# Side-chain changes in a minibinder for a DUF1805 protein

The surface this binder covers, on a bacterial DUF1805 domain-containing protein, is a largely hydrophobic stretch of strands bordered by loops, a helix and the start of the chain. The binder, 94 residues long, lays its first and third helices across it.

Target sequence: MEINTKTYQTPNGLVEGVQTKWAGFNILLVTGSKGFLACPAIDIEACEGYGVAAAIVESTPDNPIGTLERFSNRKVTKANAKAKALGIEEGMDVTEAFALIA

Starting binder: MSRRQRREAERMHRNFMRMYEDIKRETADDPGVQRRLDEFNREFNRTYREMMNSGPDDEEGERYAAELRRIHTFFILYVVAVVMAYLRRRARNQ

Folding the sequences together gives this model.
């Protein structure tokens, strides 16, 4: 199991990223006080039922997130209702979404 | 259940089992984590068996598939929480 972390600064405070590689999977997630952004392995509709604001970051086999350094230079591709209530939208820059969950 | 739903469920089961076996090995010395991981394993495999034994109704198949995705999602979130707790303990002890 390989684990990496990264702190991102936003105009509204800090958000914390974690990368966990295990069983051949590469799981990436960035958390703030109001919600989180994640790789597509996370079912954010399931999170909505628990009142958690969550959004998915662009990741494809041809352009994977891969690392926490690559997490921020991307777009949001999905947002659950709680994340939309924070102002997160599909197509939004991930760095803008960081400020909304901070 | 459709052929597509079956293929998706089989893929999810393989992925879940690889993740489960790896994290179970990595946390072998933590009985609380072991119990929680075993709960996820039992729930996932019970739902998987029920889905594989379901009839031809695609709506029923989709309900099982959604339940598998829910279990898998909360399993991943639990594992990340365990990892973060471990890292925080190491930071305090340095």

Every structure and outcome here is a model's prediction, and none has been checked by experiment. Each variant is built on and compared with the current lead, the best design so far.

## V to A at position 83

Is the A83 variant worse at binding than the starting design? No, it is predicted to be far better, and becomes the current lead. In the third helix, valine rests against target I3, whereas alanine meets both I3 and M1. Binder E26 gains a hydrogen bond to the target's M1 backbone, and binder R70 and I76 reach target A46 and I27, respectively. The smaller side chain probably lets the helix settle closer.

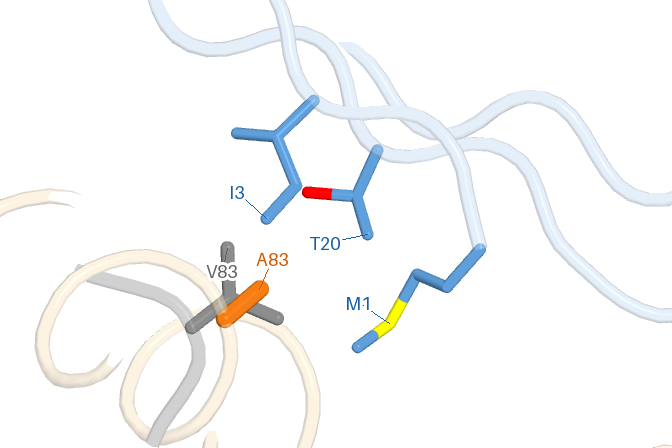
V (gray) to A (orange) at position 83, with target M1, I3 and T20 in blue. Only one of the repeated predictions is pictured each time, with dashes for its possible hydrogen bonds; the text follows the consensus of the predictions, so the two can differ.

## E to A at position 26

Does the A26 variant still hold onto the target as well as before? No, its predicted hold is weaker, so E26 stays. Glutamate lies against target M1 and hydrogen-bonds to its backbone. Alanine, short and nonpolar, makes no lasting contact.

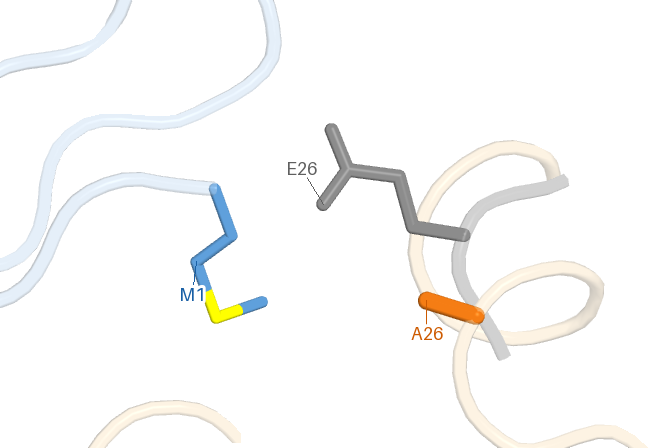
E to A at position 26, beside target M1.

## A to I at position 83

What's the binding verdict on isoleucine here? Unfavorable: predicted binding is much weaker, and A83 stays. Alanine fits against target M1 and I3, but with isoleucine the binder cannot be placed reliably. There seems to be little room for a branched side chain.

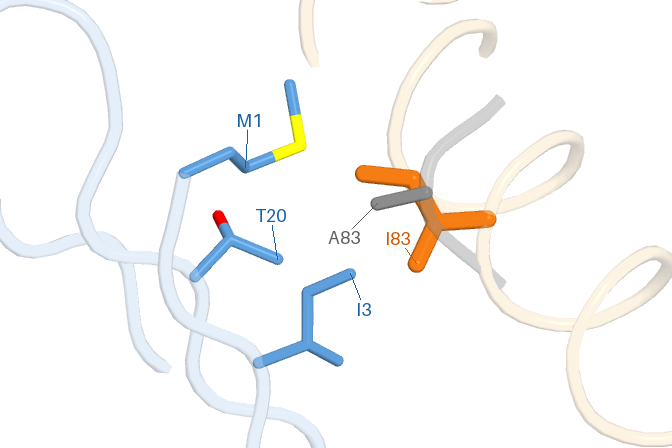
A to I at position 83, near target M1, I3 and T20.

## D to W at position 22

Is this variant worse at binding than the current lead? No, they are predicted to be comparable, and D22 remains. Like aspartate, the new tryptophan touches target W22 and A23. It also reaches target M1, and binder V80 meets target V18, but binder E26 loses its hold on M1. The gains and losses may cancel.

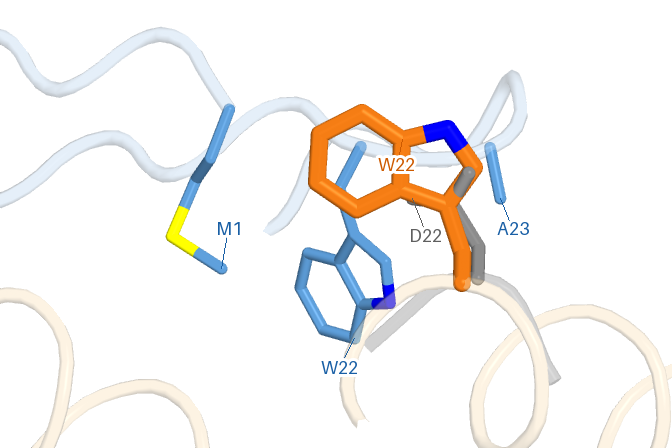
D to W at binder position 22, with target M1, W22 and A23.

## I to Y at position 76

Does the Y76 variant hold on as well as the current lead? No, it is expected to hold far less well, and is dropped. Isoleucine nestles against target I27 and I42, while tyrosine yields no dependable model of the complex. Its large ring and polar hydroxyl probably suit this hydrophobic spot poorly.

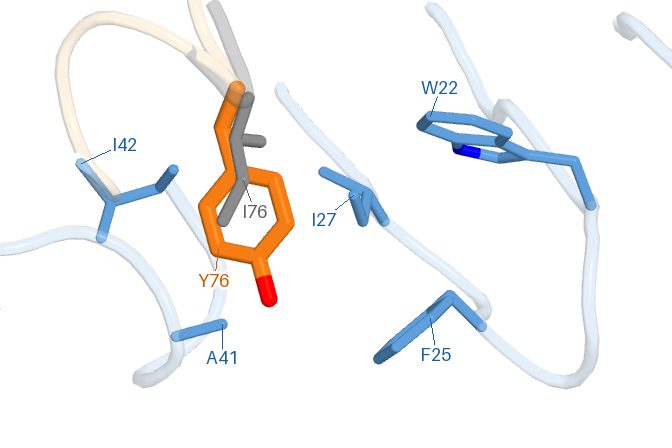
I to Y at position 76, among target W22, F25, I27 and I42.

## E to D at position 26, R to V at 70, I to M at 76 and L to Q at 87

What's the verdict on these changes together? Unfavorable: computed binding is much weaker, and none is kept. In the current lead, E26 bonds to target M1, R70 meets target A46 and bonds to Y50, I76 touches target I27 and I42, and L87 covers target I3. The variant has no trustworthy placement, and no single change can be blamed.

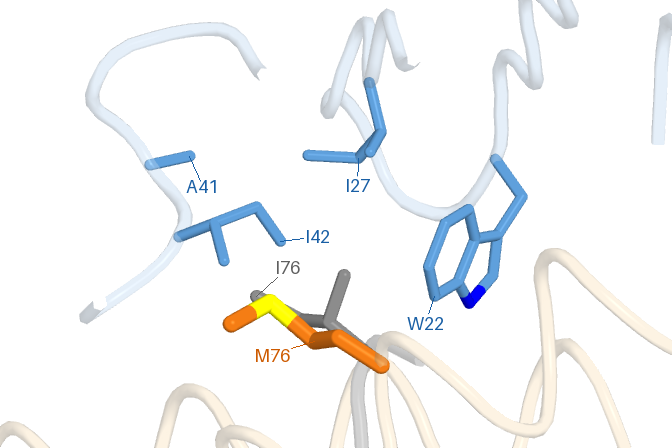
I to M at position 76, with target W22, I27, A41 and I42.

## D to E at position 22

Is the E22 variant a worse binder than the current lead? No, it is predicted to be better, and takes over as the lead. Both acids lie against target W22 and A23, but binder L77 now reaches target L29, and binder V80 meets target V18 and L29. Glutamate's extra length may let the binder sit better on the strands.

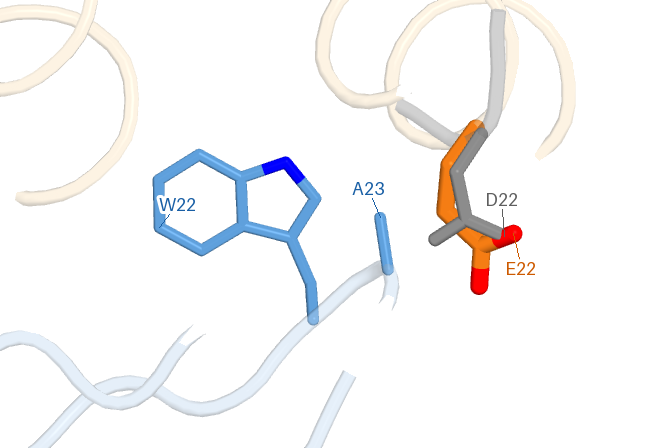
D to E at binder position 22, beside target W22 and A23.

## M to V at position 84

Does the V84 variant keep its hold on the target? Yes, about as well by prediction, though the current lead keeps M84. Methionine spans target T5 and V18. The shorter valine reaches only V18, and binder V80 parts from target V18 and L29, so the lost contacts seem to matter little.

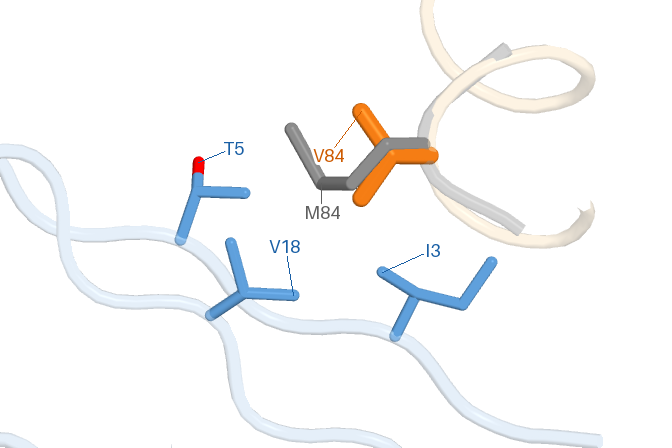
M to V at position 84, near target I3, T5 and V18.

## N to I at position 15, R to L at 18, R to H at 69 and F to W at 74

How does binding fare with this set? Poorly: it is predicted to be much weaker, and the set is discarded. Binder positions 15 and 18 still touch target F25. However, R69's salt bridge to target D43 gives way to a glancing contact, and W74 keeps target Y50 but loses A46. Binder T73 also loses its bond to the target's D43 backbone, and binder L77 leaves target L29. Disruption around D43 is a plausible cause, though no change is isolated.

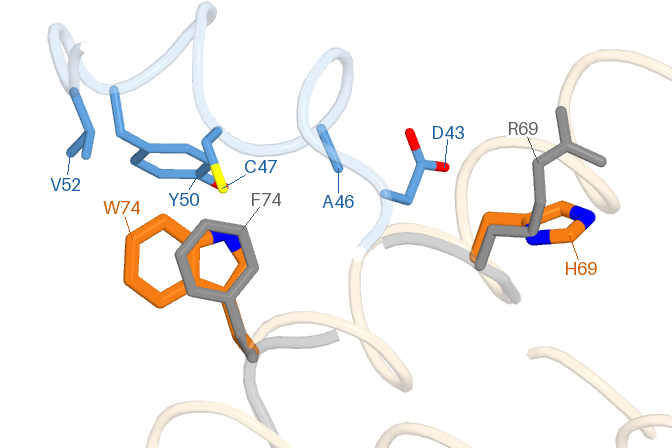
F to W at position 74 and R to H at 69, with target D43, A46, C47 and Y50.

## E to I at position 26, F to S at 74, V to F at 80 and L to H at 87

Is this variant worse at binding than the current lead? Yes, far worse in the model, so it is set aside. The changes replace the binder's partners for target M1 (E26), A46 and Y50 (F74), V18 and L29 (V80), and I3 (L87). No reliable bound structure emerges to show which matters most.

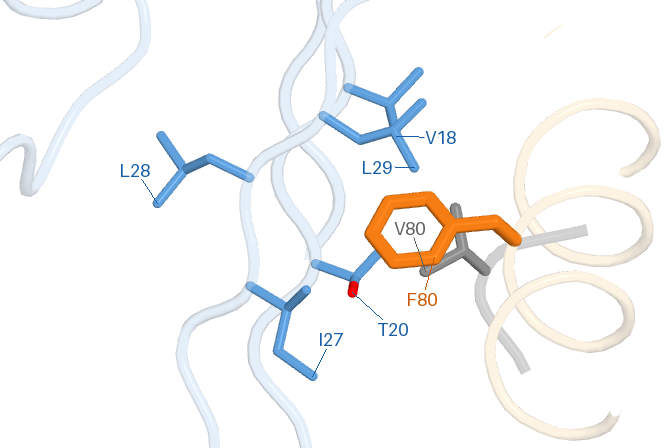
V to F at position 80, among target V18, T20, I27 and L29.

## N to D at position 15, K to M at 24, H to L at 72 and M to V at 84

Does this variant still hold on as well as before? Yes, and its predicted hold is far better, so all four changes enter the current lead. D15 touches target F25 as asparagine did. V84 keeps target V18 but gives up T5, and binder V80 loses V18. Positions 24 and 72 have no persistent target contact before or after. The contacts do not explain the gain. Since V84 alone makes little difference, the other changes or the combination probably account for it.

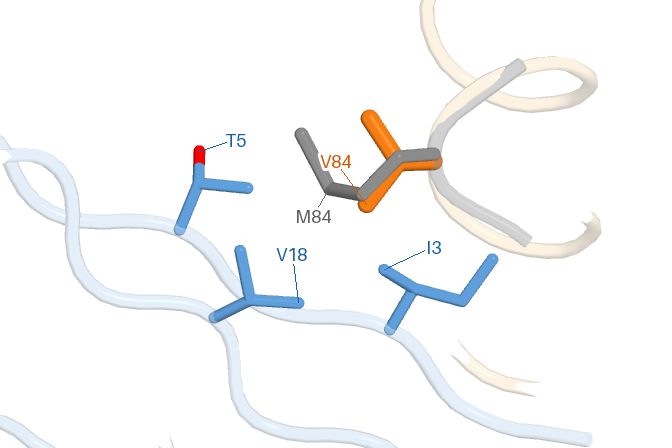
M to V at position 84, with target I3, T5 and V18.

## E to N at position 22

What's the binding verdict on asparagine here? Unfavorable: weaker binding is predicted, and E22 stays. Both residues touch target W22 and A23, but the shorter, neutral asparagine lacks the hydrogen bond that glutamate now makes to the A23 backbone. Binder L77 also loses target F36, while binder V80 gains target I27. The losses appear to outweigh that gain.

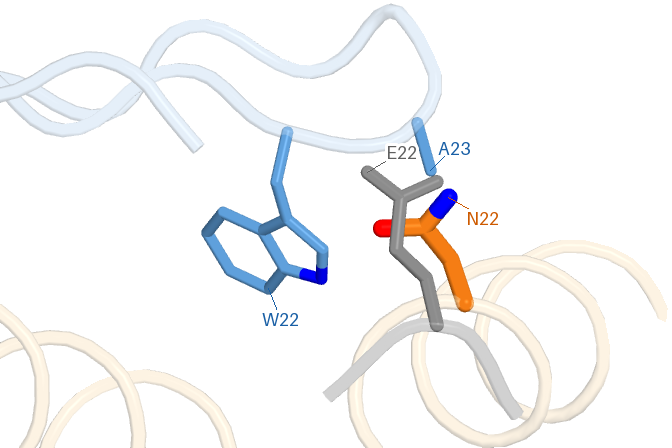
E to N at binder position 22, beside target W22 and A23.

## T to V at position 73

Does the V73 variant bind worse than the current lead? Yes, far worse by prediction, so T73 is retained. Threonine hydrogen-bonds to the backbone of target D43. Valine, similar in shape but without the hydroxyl, only grazes target I42, D43, A46 and C47. Binder R70 loses its bond to target Y50, and binder F74 and L77 lose target A46 and L29, respectively. The hydroxyl may hold this stretch of helix in register.

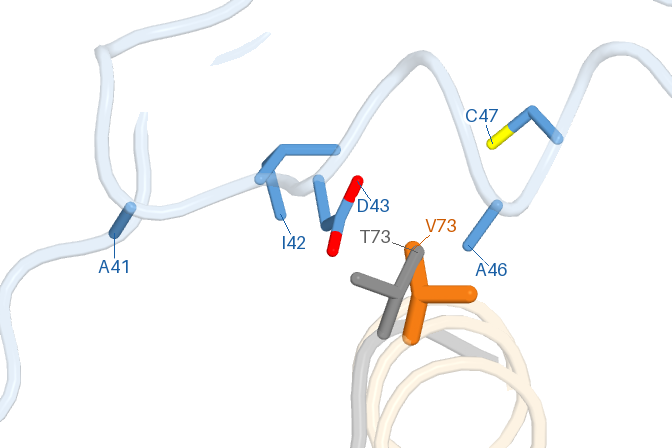
T to V at position 73, near target I42, D43, A46 and C47.

## R to K at position 18

Does the K18 variant grip the target as well as before? Yes, about as well in the model, and the current lead keeps R18. Both long, positive side chains lean against target F25, which may be why the swap matters little.

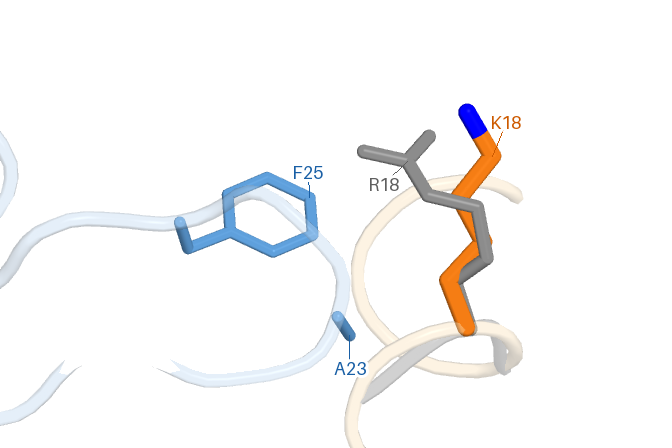
R to K at position 18, with target A23 and F25.

## M to Q at position 19, F to G at 74, V to I at 79 and A to V at 83

What's the verdict on this combination? Unfavorable: much weaker binding is expected, and it is not carried forward. In the current lead, M19 touches target W22 and F25, F74 target A46 and Y50, V79 target W22, and A83 target I3. The variant's position on the target is uncertain. Restoring V83 undoes an earlier large gain and probably contributes, but the other changes may hurt too.

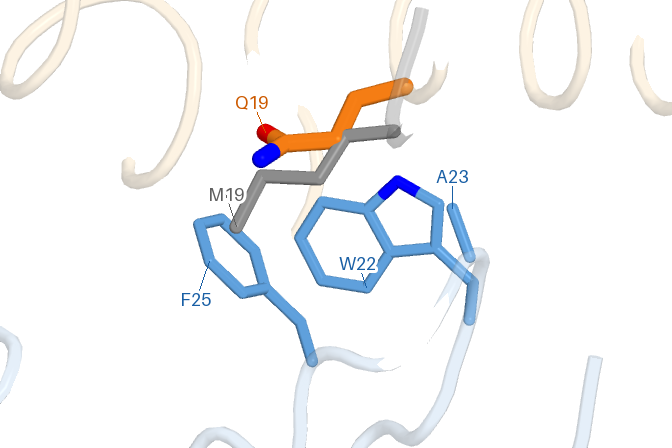
M to Q at position 19, near target W22, A23 and F25.

## M to L at position 19

Is the L19 variant worse at binding than the current lead? Yes, it is predicted to be far worse, and M19 stays. Leucine still touches target W22 and F25, but the backbone hydrogen bond to W22 disappears. Binder I23 and I76 also lose target M1 and I42, respectively. Flexible, unbranched methionine may fit these rings in a way leucine cannot.

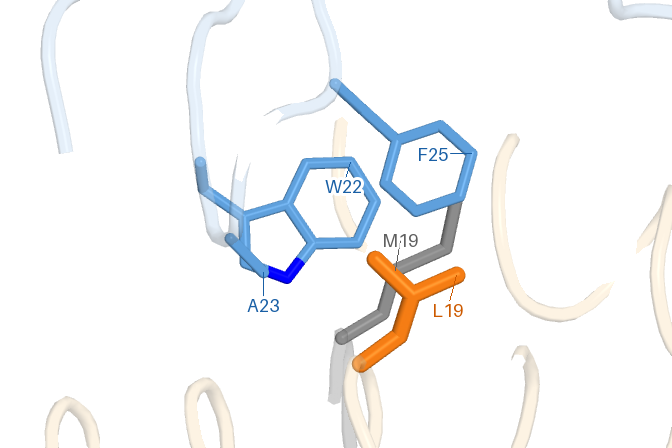
M to L at position 19, with target W22, A23 and F25.

## L to A at position 77

Does the A77 variant still hold onto the target as well? No, its computed hold is far weaker, so L77 remains. Leucine reaches target L29 and F36, whereas the alanine variant has no convincing bound arrangement. Shortening the side chain probably leaves a hydrophobic hollow unfilled.

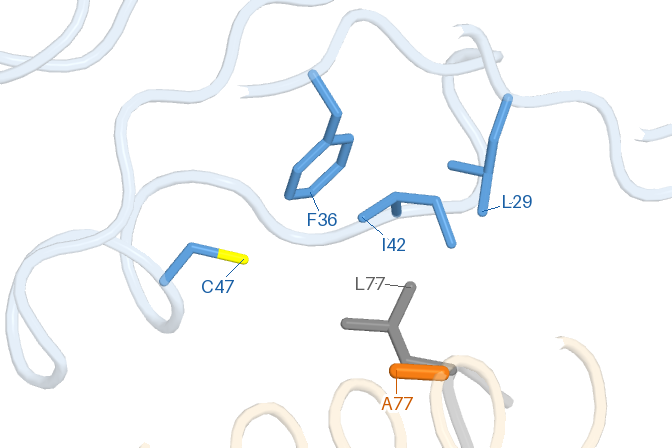
L to A at position 77, among target L29, F36, I42 and C47.

## Which design comes out best?

It is the design with A83, E22, D15, M24, L72 and V84. It is predicted to bind far better than the start, and its interface is modelled with confidence.

Final binder: MSRRQRREAERMHRDFMRMYEEIMRETADDPGVQRRLDEFNREFNRTYREMMNSGPDDEEGERYAAELRRILTFFILYVVAVAVAYLRRRARNQ

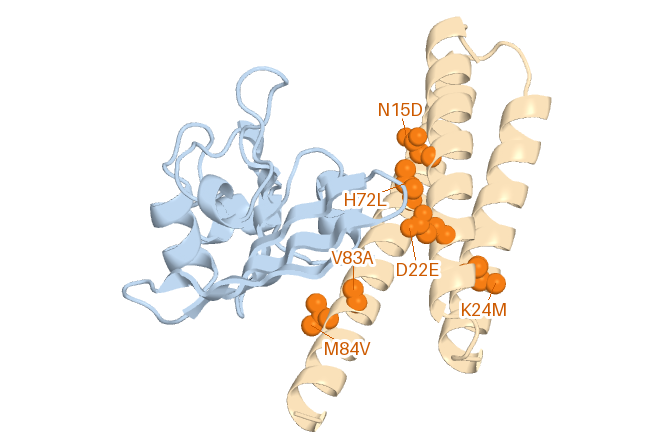
The whole final complex, with the target pale blue, the binder pale orange and side chains that differ from the start as orange spheres.

## What does this target want from a binder?

Along the third helix, the predictions favor closely sized hydrophobic residues: a small alanine at 83 against target I3, isoleucine at 76 against target I27 and I42, and leucine at 77 against target L29 and F36. They also favor threonine at 73, bonding to the target's D43 backbone. Binder R69, R70, F74, V79 and L87 line the interface too, but change only in groups, so their individual worth is uncertain.

Along the first helix, they favor methionine at 19 against target W22 and F25, and glutamates at 22 and 26 that reach the target backbone at A23 and M1. Position 18 tolerates arginine or lysine, much as 84 in the third helix tolerates methionine or valine.

The predictions argue against extra bulk at 83, tyrosine at 76, and alanine at 26 or 77. They also warn against mild-looking swaps that cost a hydrogen bond, such as leucine at 19, asparagine at 22 and valine at 73.